Designing a nanobody against the helicase PcrA

The target was the ATP-dependent DNA helicase PcrA from Bacillota.

Target sequence, possibly a single domain: MTTGFSGTVARPTHPKTAVSAAAKPAAGKPMLQLSAGDQVNHKTFGDGMVISVTPMGGDALIEVAFEQVGTKKLMLKTAGVHMTKK

Starting nanobody, numbered sequentially along the chain: QVQLQESGGGLVQPGGSLRLSCAASGRIDGIDGMSWFRQAPGKEREFVAVALKEGNKTFYADSVQGRFTVSRDDAKNTVYLQMNSLKPEDTAVYYCAIMRKIGGRYVPAYWGQGTQVTVSS

Predicted starting complex, target first:
Amino acid sequence: MTTGFSGTVARPTHPKTAVSAAAKPAAGKPMLQLSAGDQVNHKTFGDGMVISVTPMGGDALIEVAFEQVGTKKLMLKTAGVHMTKK
Amino acid sequence: QVQLQESGGGLVQPGGSLRLSCAASGRIDGIDGMSWFRQAPGKEREFVAVALKEGNKTFYADSVQGRFTVSRDDAKNTVYLQMNSLKPEDTAVYYCAIMRKIGGRYVPAYWGQGTQVTVSS
């Protein structure tokens, strides 16, 4: 189930998914914790905003809208090493 | 209470254009941005576009990049969505939302009632 900015719509749906589906620290390296609406910087893509985080068994698929290059779908484990949360 | 009124939806042919408007009224403090979401029948609601006050930044979902333009008129607390080159897959109820920055994160705080956009031959 994808969780992004779609937490609440006024009438038709109200699944308030206050998602901290950001990947949790595993044994070893801490992993970046992201939620929809977080601002980020990527070393290559620049500043962006997290649109959605979809957990995928120890990793997550993230959708990030970058100012300069548009929206990218990235795997958090790989992309997160190049990103910081602002 | 903040209240949102969307307008401008309708029926349009593929390749056509529509312009949506959403005006916020009531207690206006704490508007950090305004955004558009959409929900097609049988699908989850998805992000479309956001216009943030900070830095006058705009962001778009990949599916609408280059075709849709979000803008704000701060004097009227109104957000617009210019939708060009419309496709049948753009058919949905479009919702506007007030964005608040809470703890460094932008979140939708108030929602409109929605306006139907239908793209069909």

All structures and effects on binding were computed, and none was tested by experiment.

Round 1. The swap A109V enlarged a CDR3 residue of the binder that had no lasting contact with the target. The prediction was essentially unchanged, and the starting nanobody remained the working design. Valine made no steady contact either, which probably explained why its extra bulk mattered so little.

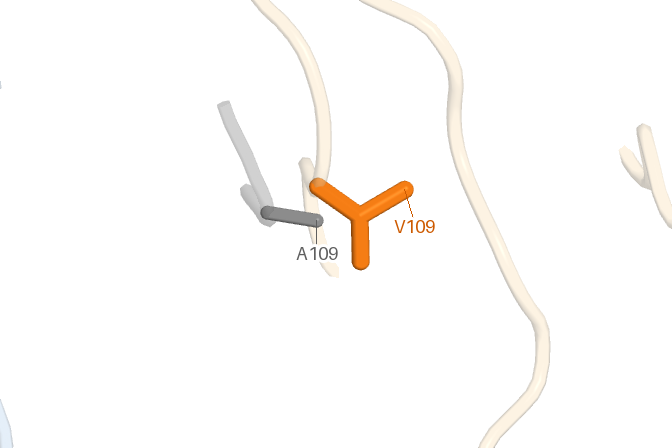
A109V, with no target residue near enough to draw; close-ups show the old side chain in gray, the new one in orange and target residues in blue. Only one of the repeated predictions is pictured each time, with dashes for its possible hydrogen bonds; the discussion ignores those that don't recur across predictions.

Round 2. In K57Q+G104R+Y106W, the binder's K57 had formed a salt bridge with target E67, and its G104 had grazed target G37 and Q39. Binder Y106 had shared a backbone hydrogen bond with target G37 while resting on Q39 and M49. The variant came out behind in the prediction and was dropped. Glutamine hydrogen-bonded to E67, arginine only brushed the target, and tryptophan kept the tyrosine's contacts while also packing against G37. These modest changes did not single out a cause.

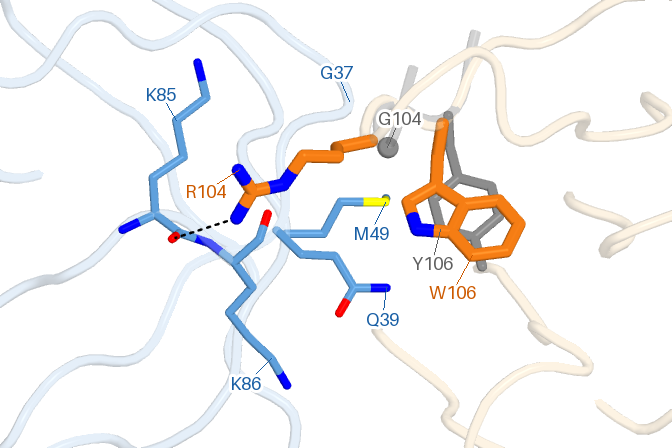
Y106W and G104R beside target G37, Q39, M49, K85 and K86.

Round 3. R105Y replaced a CDR3 arginine that lay along target S35, A36, G37 and D38 and formed a salt bridge with D38. The predicted effect was strongly negative. The model could not place the variant reliably, so there were no new contacts to interpret. One possibility was that a large, rigid ring fitted poorly where this target loop ran into a strand.

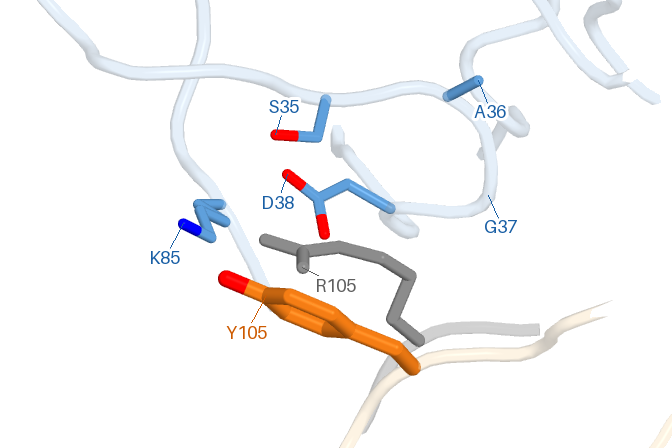
R105Y overlaid on the working design's pose, with target S35 to D38 and K85.

Round 4. E54M+F59H+Y106W altered both CDR2 and CDR3. Binder E54 had skimmed target Q39, F59 had packed against target G48, M49, A65, F66 and E67, and the binder's Y106 had engaged target G37, Q39 and M49. The combination underperformed badly in silico and gave no dependable pose. A design carrying Y106W had still docked in round 2, so suspicion fell on the polar histidine facing a largely nonpolar patch, although that swap was not isolated.

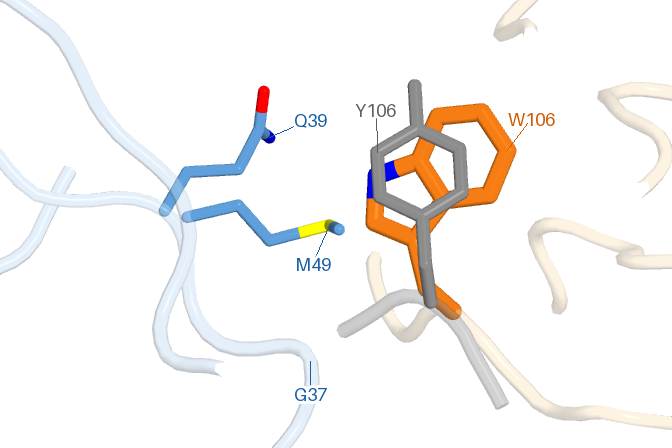
Y106W overlaid on the working design's pose, with target G37, Q39 and M49.

Round 5. F59I+R105K+P108T changed the binder's phenylalanine on the patch around target M49, its arginine paired with target D38, and a CDR3 proline with no steady partner. By the model, this variant was far less likely to bind, and its position on the target was uncertain. Keeping a positive charge at 105 was not enough to offset the changes. Isoleucine may have covered the patch less well than a flat ring, and losing proline may have loosened CDR3.

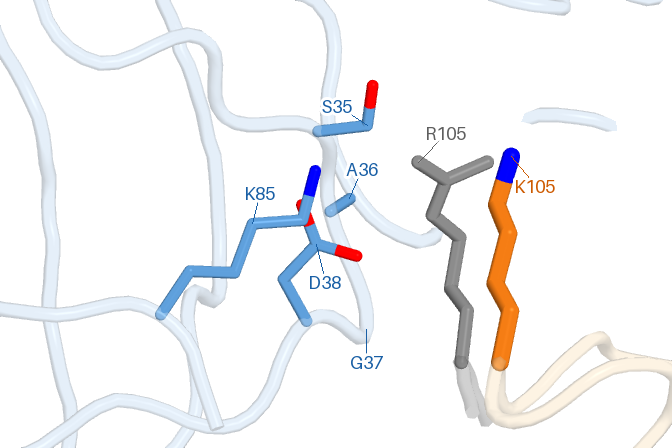
R105K overlaid on the working design's pose, with target S35 to D38 and K85.

Round 6. In F59T+R105N+Y106W, the binder's phenylalanine had covered the target strands bearing M49 and F66, its arginine had reached target D38, and its tyrosine had bonded to the backbone of target G37. The design came out far behind in the prediction. No convincing complex emerged. Small, polar threonine plausibly gave up much of the ring's packing, but its share could not be separated from that of the CDR3 swaps.

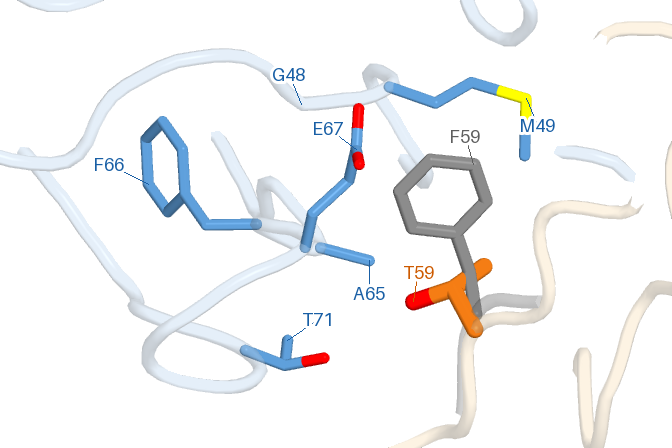
F59T overlaid on the working design's pose, with target G48, M49, A65, F66, E67 and T71.

Round 7. E54N+K101S+R105Y removed charges from the binder: E54 and K101 had each lightly touched target Q39, and the arginine had paired with target D38. The effect on predicted binding was again strongly negative, with no reliable pose. R105Y alone had done much the same in round 3, so it could have accounted for the loss, and the other swaps did not rescue it.

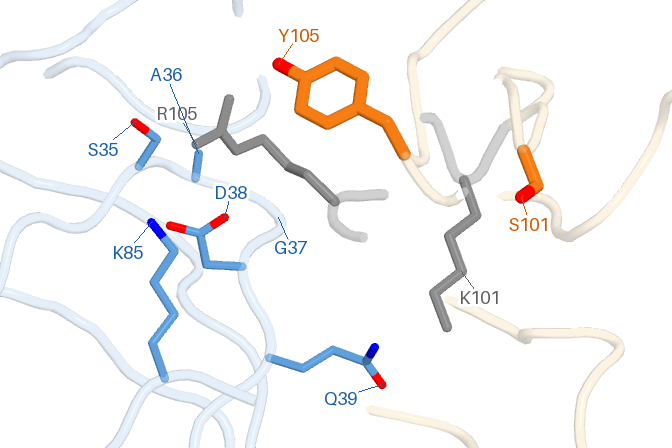
R105Y and K101S overlaid on the working design's pose, with target S35 to Q39 and K85.

Round 8. L52K+R100Q+A109V changed binder residues in CDR2 and CDR3 that had no steady contact with the target. The variant underperformed in silico and was set aside. The new lysine hydrogen-bonded to target Q39 and leaned on target M49, and binder P108 reached target F5, but binder F59 lost its packing on M49. Lysine may have competed with F59 for that methionine, so that adding contacts disturbed an existing one.

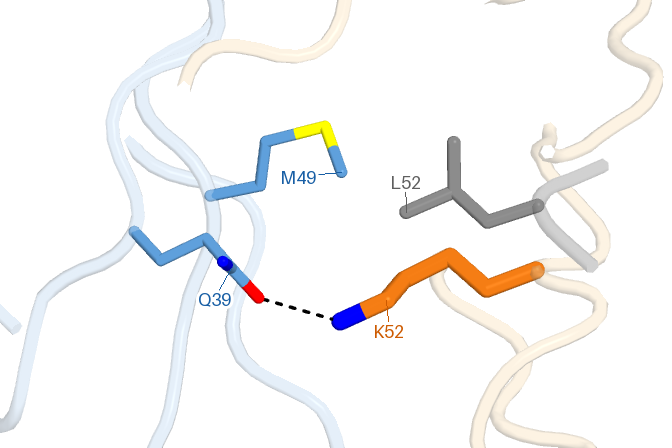
L52K beside target Q39 and M49.

Round 9. R105H exchanged the binder arginine that ran along target S35 to D38 and formed a salt bridge with the aspartate. This variant came out ahead in the prediction and became the working design. Histidine packed against target G37 and D38, without the salt bridge but also without arginine's like charge near target K85. Elsewhere, binder F47 gained contact with target T71, binder V50 met target M49, and a backbone hydrogen bond to T71 passed from binder Y60 to D62. A compact, mostly neutral ring may have eased repulsion and let the nanobody settle differently.

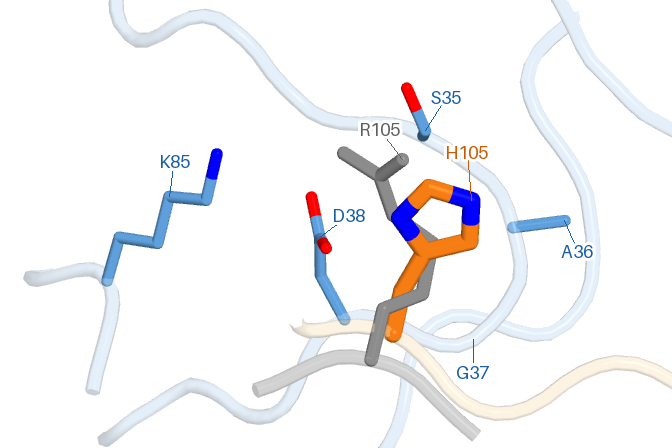
R105H beside target S35, A36, G37, D38 and K85.

Round 10. K57E+T58A+G104F was made on the new working design, where binder K57 formed a salt bridge with target D47 and sat near target K86. Binder T58 and G104 only grazed target E67 and D38, respectively. The model rated the variant much less likely to bind and found no trustworthy pose. Glutamate could have repelled D47, while phenylalanine could have strained a loop that relied on glycine's flexibility.

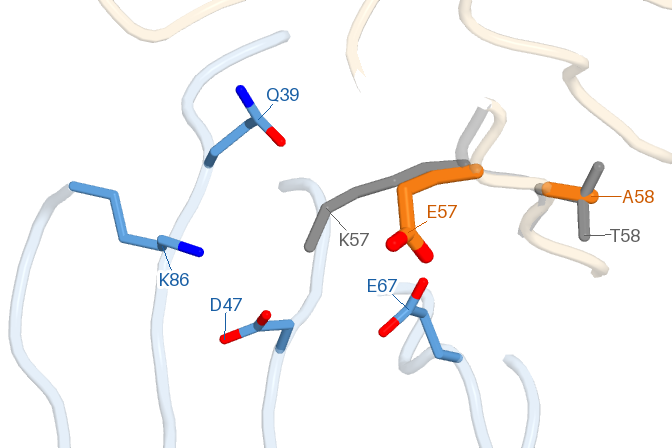
K57E and T58A overlaid on the working design's pose, with target Q39, D47, E67 and K86.

Round 11. T58F+F59L+Y106F replaced the binder's threonine at the edge of target E67, its phenylalanine on the patch around target M49, and its tyrosine against target G37, Q39 and M49. In silico it underperformed by a wide margin, and its placement was unresolved. Leucine kept position 59 nonpolar, hinting that shape mattered there too, though the accompanying swaps left that unproven.

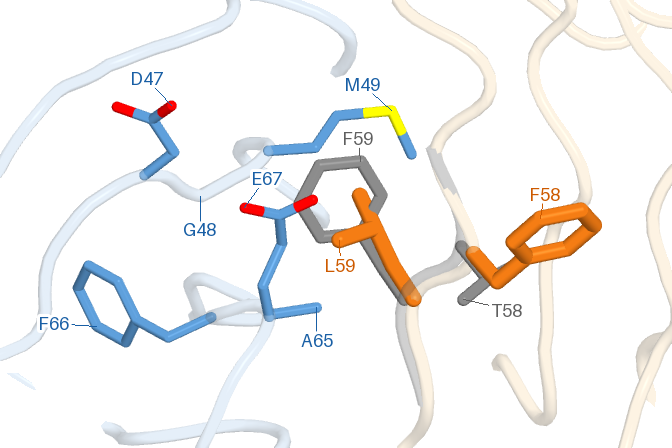
F59L and T58F overlaid on the working design's pose, with target D47 to M49 and A65 to E67.

Round 12. Y106P acted alone on the binder tyrosine whose backbone bonded to target G37 and which packed against target Q39 and M49. The predicted effect was large and negative. Proline touched G37, but the backbone hydrogen bond and the other packing were gone, and a new hydrogen bond from binder H105 to target D38 did not compensate. Proline's lack of a backbone NH, together with its constrained ring, probably prevented the main chains from pairing.

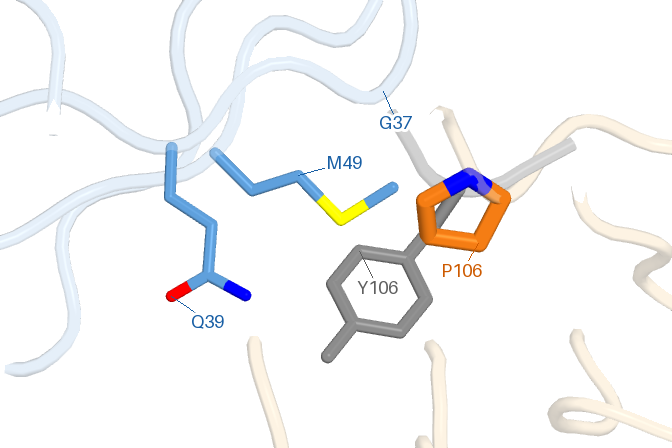
Y106P beside target G37, Q39 and M49.

Round 13. In L52I+T58S+Y106R, binder L52 and T58 had made only glancing contact with target M49 and E67, respectively, whereas the tyrosine had engaged target G37, Q39 and M49. The variant fell far behind in the prediction, without a credible pose. Charged arginine may have suited the methionine surface poorly, but the conservative CDR2 swaps could not be cleared.

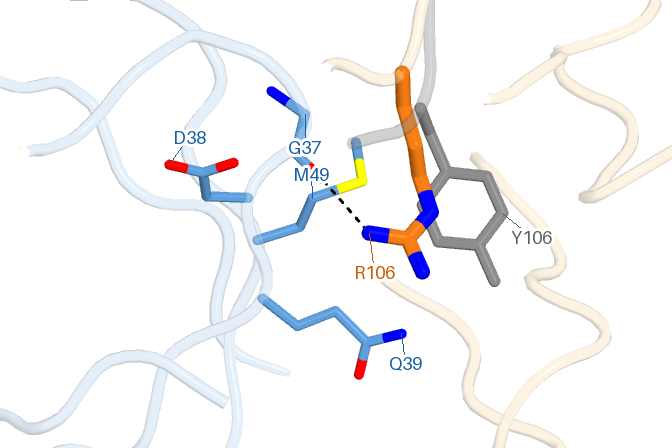
Y106R with target G37, D38, Q39 and M49.

Round 14. L52N+T58K+H105N changed the same lightly engaged CDR2 positions along with the binder histidine that rested on target G37 and D38. Binding became much less likely, by the model, and no pose was well supported. Asparagine perhaps lacked the packing surface of the histidine ring, although the polar swap at 52 could also have contributed.

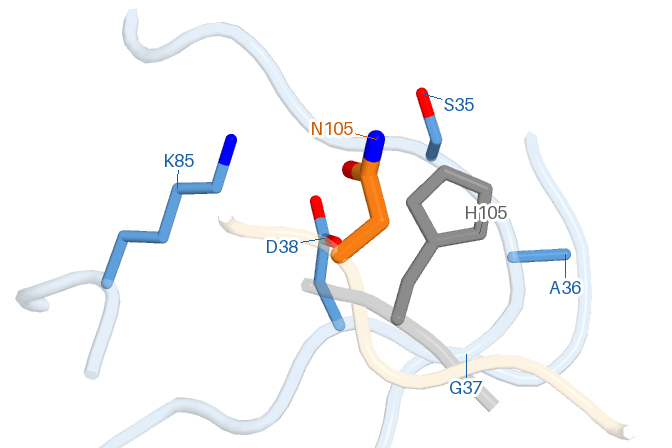
H105N with target S35 to D38 and K85.

Round 15. F59Y added a hydroxyl to the binder ring that sat on target G48, M49, A65, F66 and E67. It underperformed severely in silico. Tyrosine touched the very same residues, so the contacts did not explain the loss. A plausible inference was that the site left no room for the hydroxyl, or buried it without a hydrogen-bond partner.

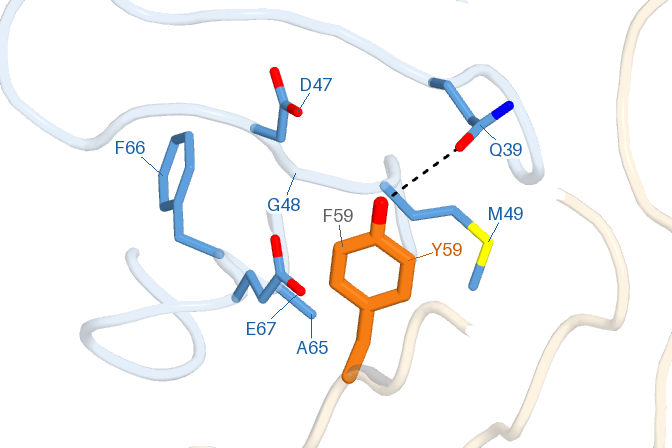
F59Y with the earlier binder overlaid on the new pose, beside target Q39, D47 to M49 and A65 to E67.

Round 16. T58I+H105N+Y106R replaced the binder's threonine near target E67 and the adjacent CDR3 residues that together covered target G37, D38, Q39 and M49. The prediction put it far behind the working design and yielded no clear binding arrangement. H105N and Y106R had each appeared in an earlier heavy loss, which suggested a poor fit to this surface, but neither had been tried alone.

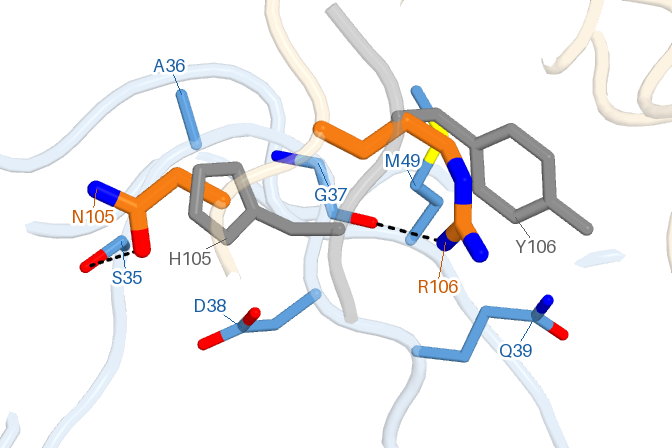
Y106R and H105N with target S35 to Q39 and M49.

Round 17. In V50A+F59I+K101W, binder V50 and F59 had both pressed on target M49, with the ring also covering the surrounding patch, and binder K101 had brushed target Q39. The predicted effect was sharply negative, and the model did not settle on a complex. Shrinking both CDR2 side chains may have left the methionine poorly covered, while the tryptophan's part was unknown.

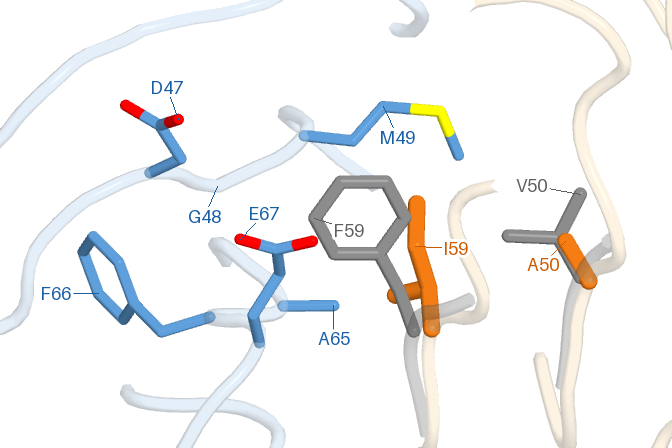
F59I and V50A overlaid on the working design's pose, with target D47 to M49 and A65 to E67.

Round 18. T58K+Y106V+V107I changed the binder's threonine that skimmed target E67, its tyrosine on target G37, Q39 and M49, and a CDR3 valine with no steady contact. The variant outperformed the working design in silico and took its place. Lysine still only skimmed E67. Binder V106 gave up Q39 but kept the backbone bond to G37 and the packing on M49, showing that an aromatic ring was dispensable in this combination. Binder I107, F37 and M99 now gathered on target F5. Binder L52 replaced V50 against target M49, and the binder's H105 stopped packing on target D38. The new nonpolar cluster around F5 was a plausible source of the gain, though no single swap could be credited.

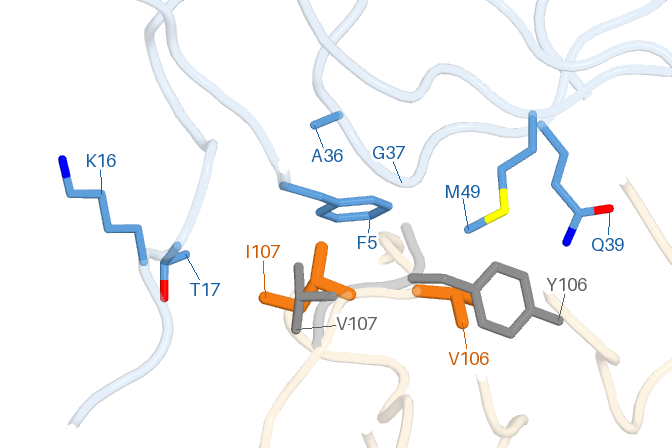
Y106V and V107I with the earlier binder overlaid on the new pose, beside target residues including F5, G37, Q39 and M49.

Round 19. L52I+G104D+A109G altered the binder's leucine now resting on target M49, its glycine close to target D38, and an alanine with no steady partner. By the model, the result was far less likely to bind, and it was discarded. With no reliable pose, the reasons stayed tentative: aspartate could have repelled D38 or restricted the loop, and isoleucine's different branching could have disturbed the packing on M49.

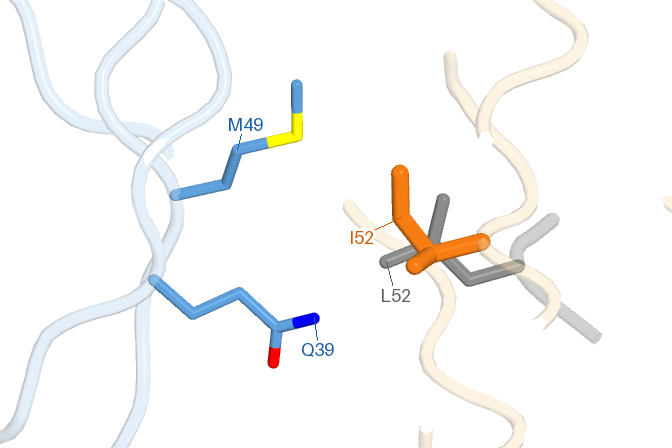
L52I with target Q39 and M49.

The best design overall came from round 18 and carried T58K+R105H+Y106V+V107I. It came out ahead of the starting nanobody in the prediction, with moderate confidence in its modeled interface.

Final sequence: QVQLQESGGGLVQPGGSLRLSCAASGRIDGIDGMSWFRQAPGKEREFVAVALKEGNKKFYADSVQGRFTVSRDDAKNTVYLQMNSLKPEDTAVYYCAIMRKIGGHVIPAYWGQGTQVTVSS

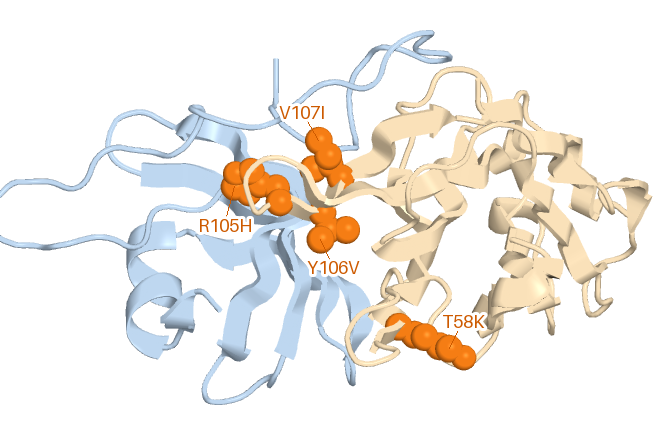
The final complex, with the target in pale blue, the binder in pale orange and the side chains that differ from the start as orange spheres.

Taken together, the predictions favored a binder that covered the target strands around M49 with nonpolar side chains. Phenylalanine at binder position 59 was central, and leucine at 52 supported it. In CDR3, they favored a compact histidine at 105, packed on target G37 and hydrogen-bonded to D38, and a residue at 106 that could pair with the G37 backbone while touching M49, for which valine sufficed. The best design also surrounded target F5 with the binder's nonpolar F37, M99, I107 and P108. Binder K57 supplied a positive charge for target D47, and the framework helped, with binder F47 on target I51, A65 and T71, and binder Y60 and D62 hydrogen-bonded to T71.

The clearest things to avoid, according to the predictions, were tyrosine at binder position 59 or 105 and proline at 106, each strongly unfavorable alone. Other replacements of F59, arginine at 106, asparagine at 105, replacements of G104 and an acidic residue at 57 were disfavored only in combinations, so those warnings were less certain.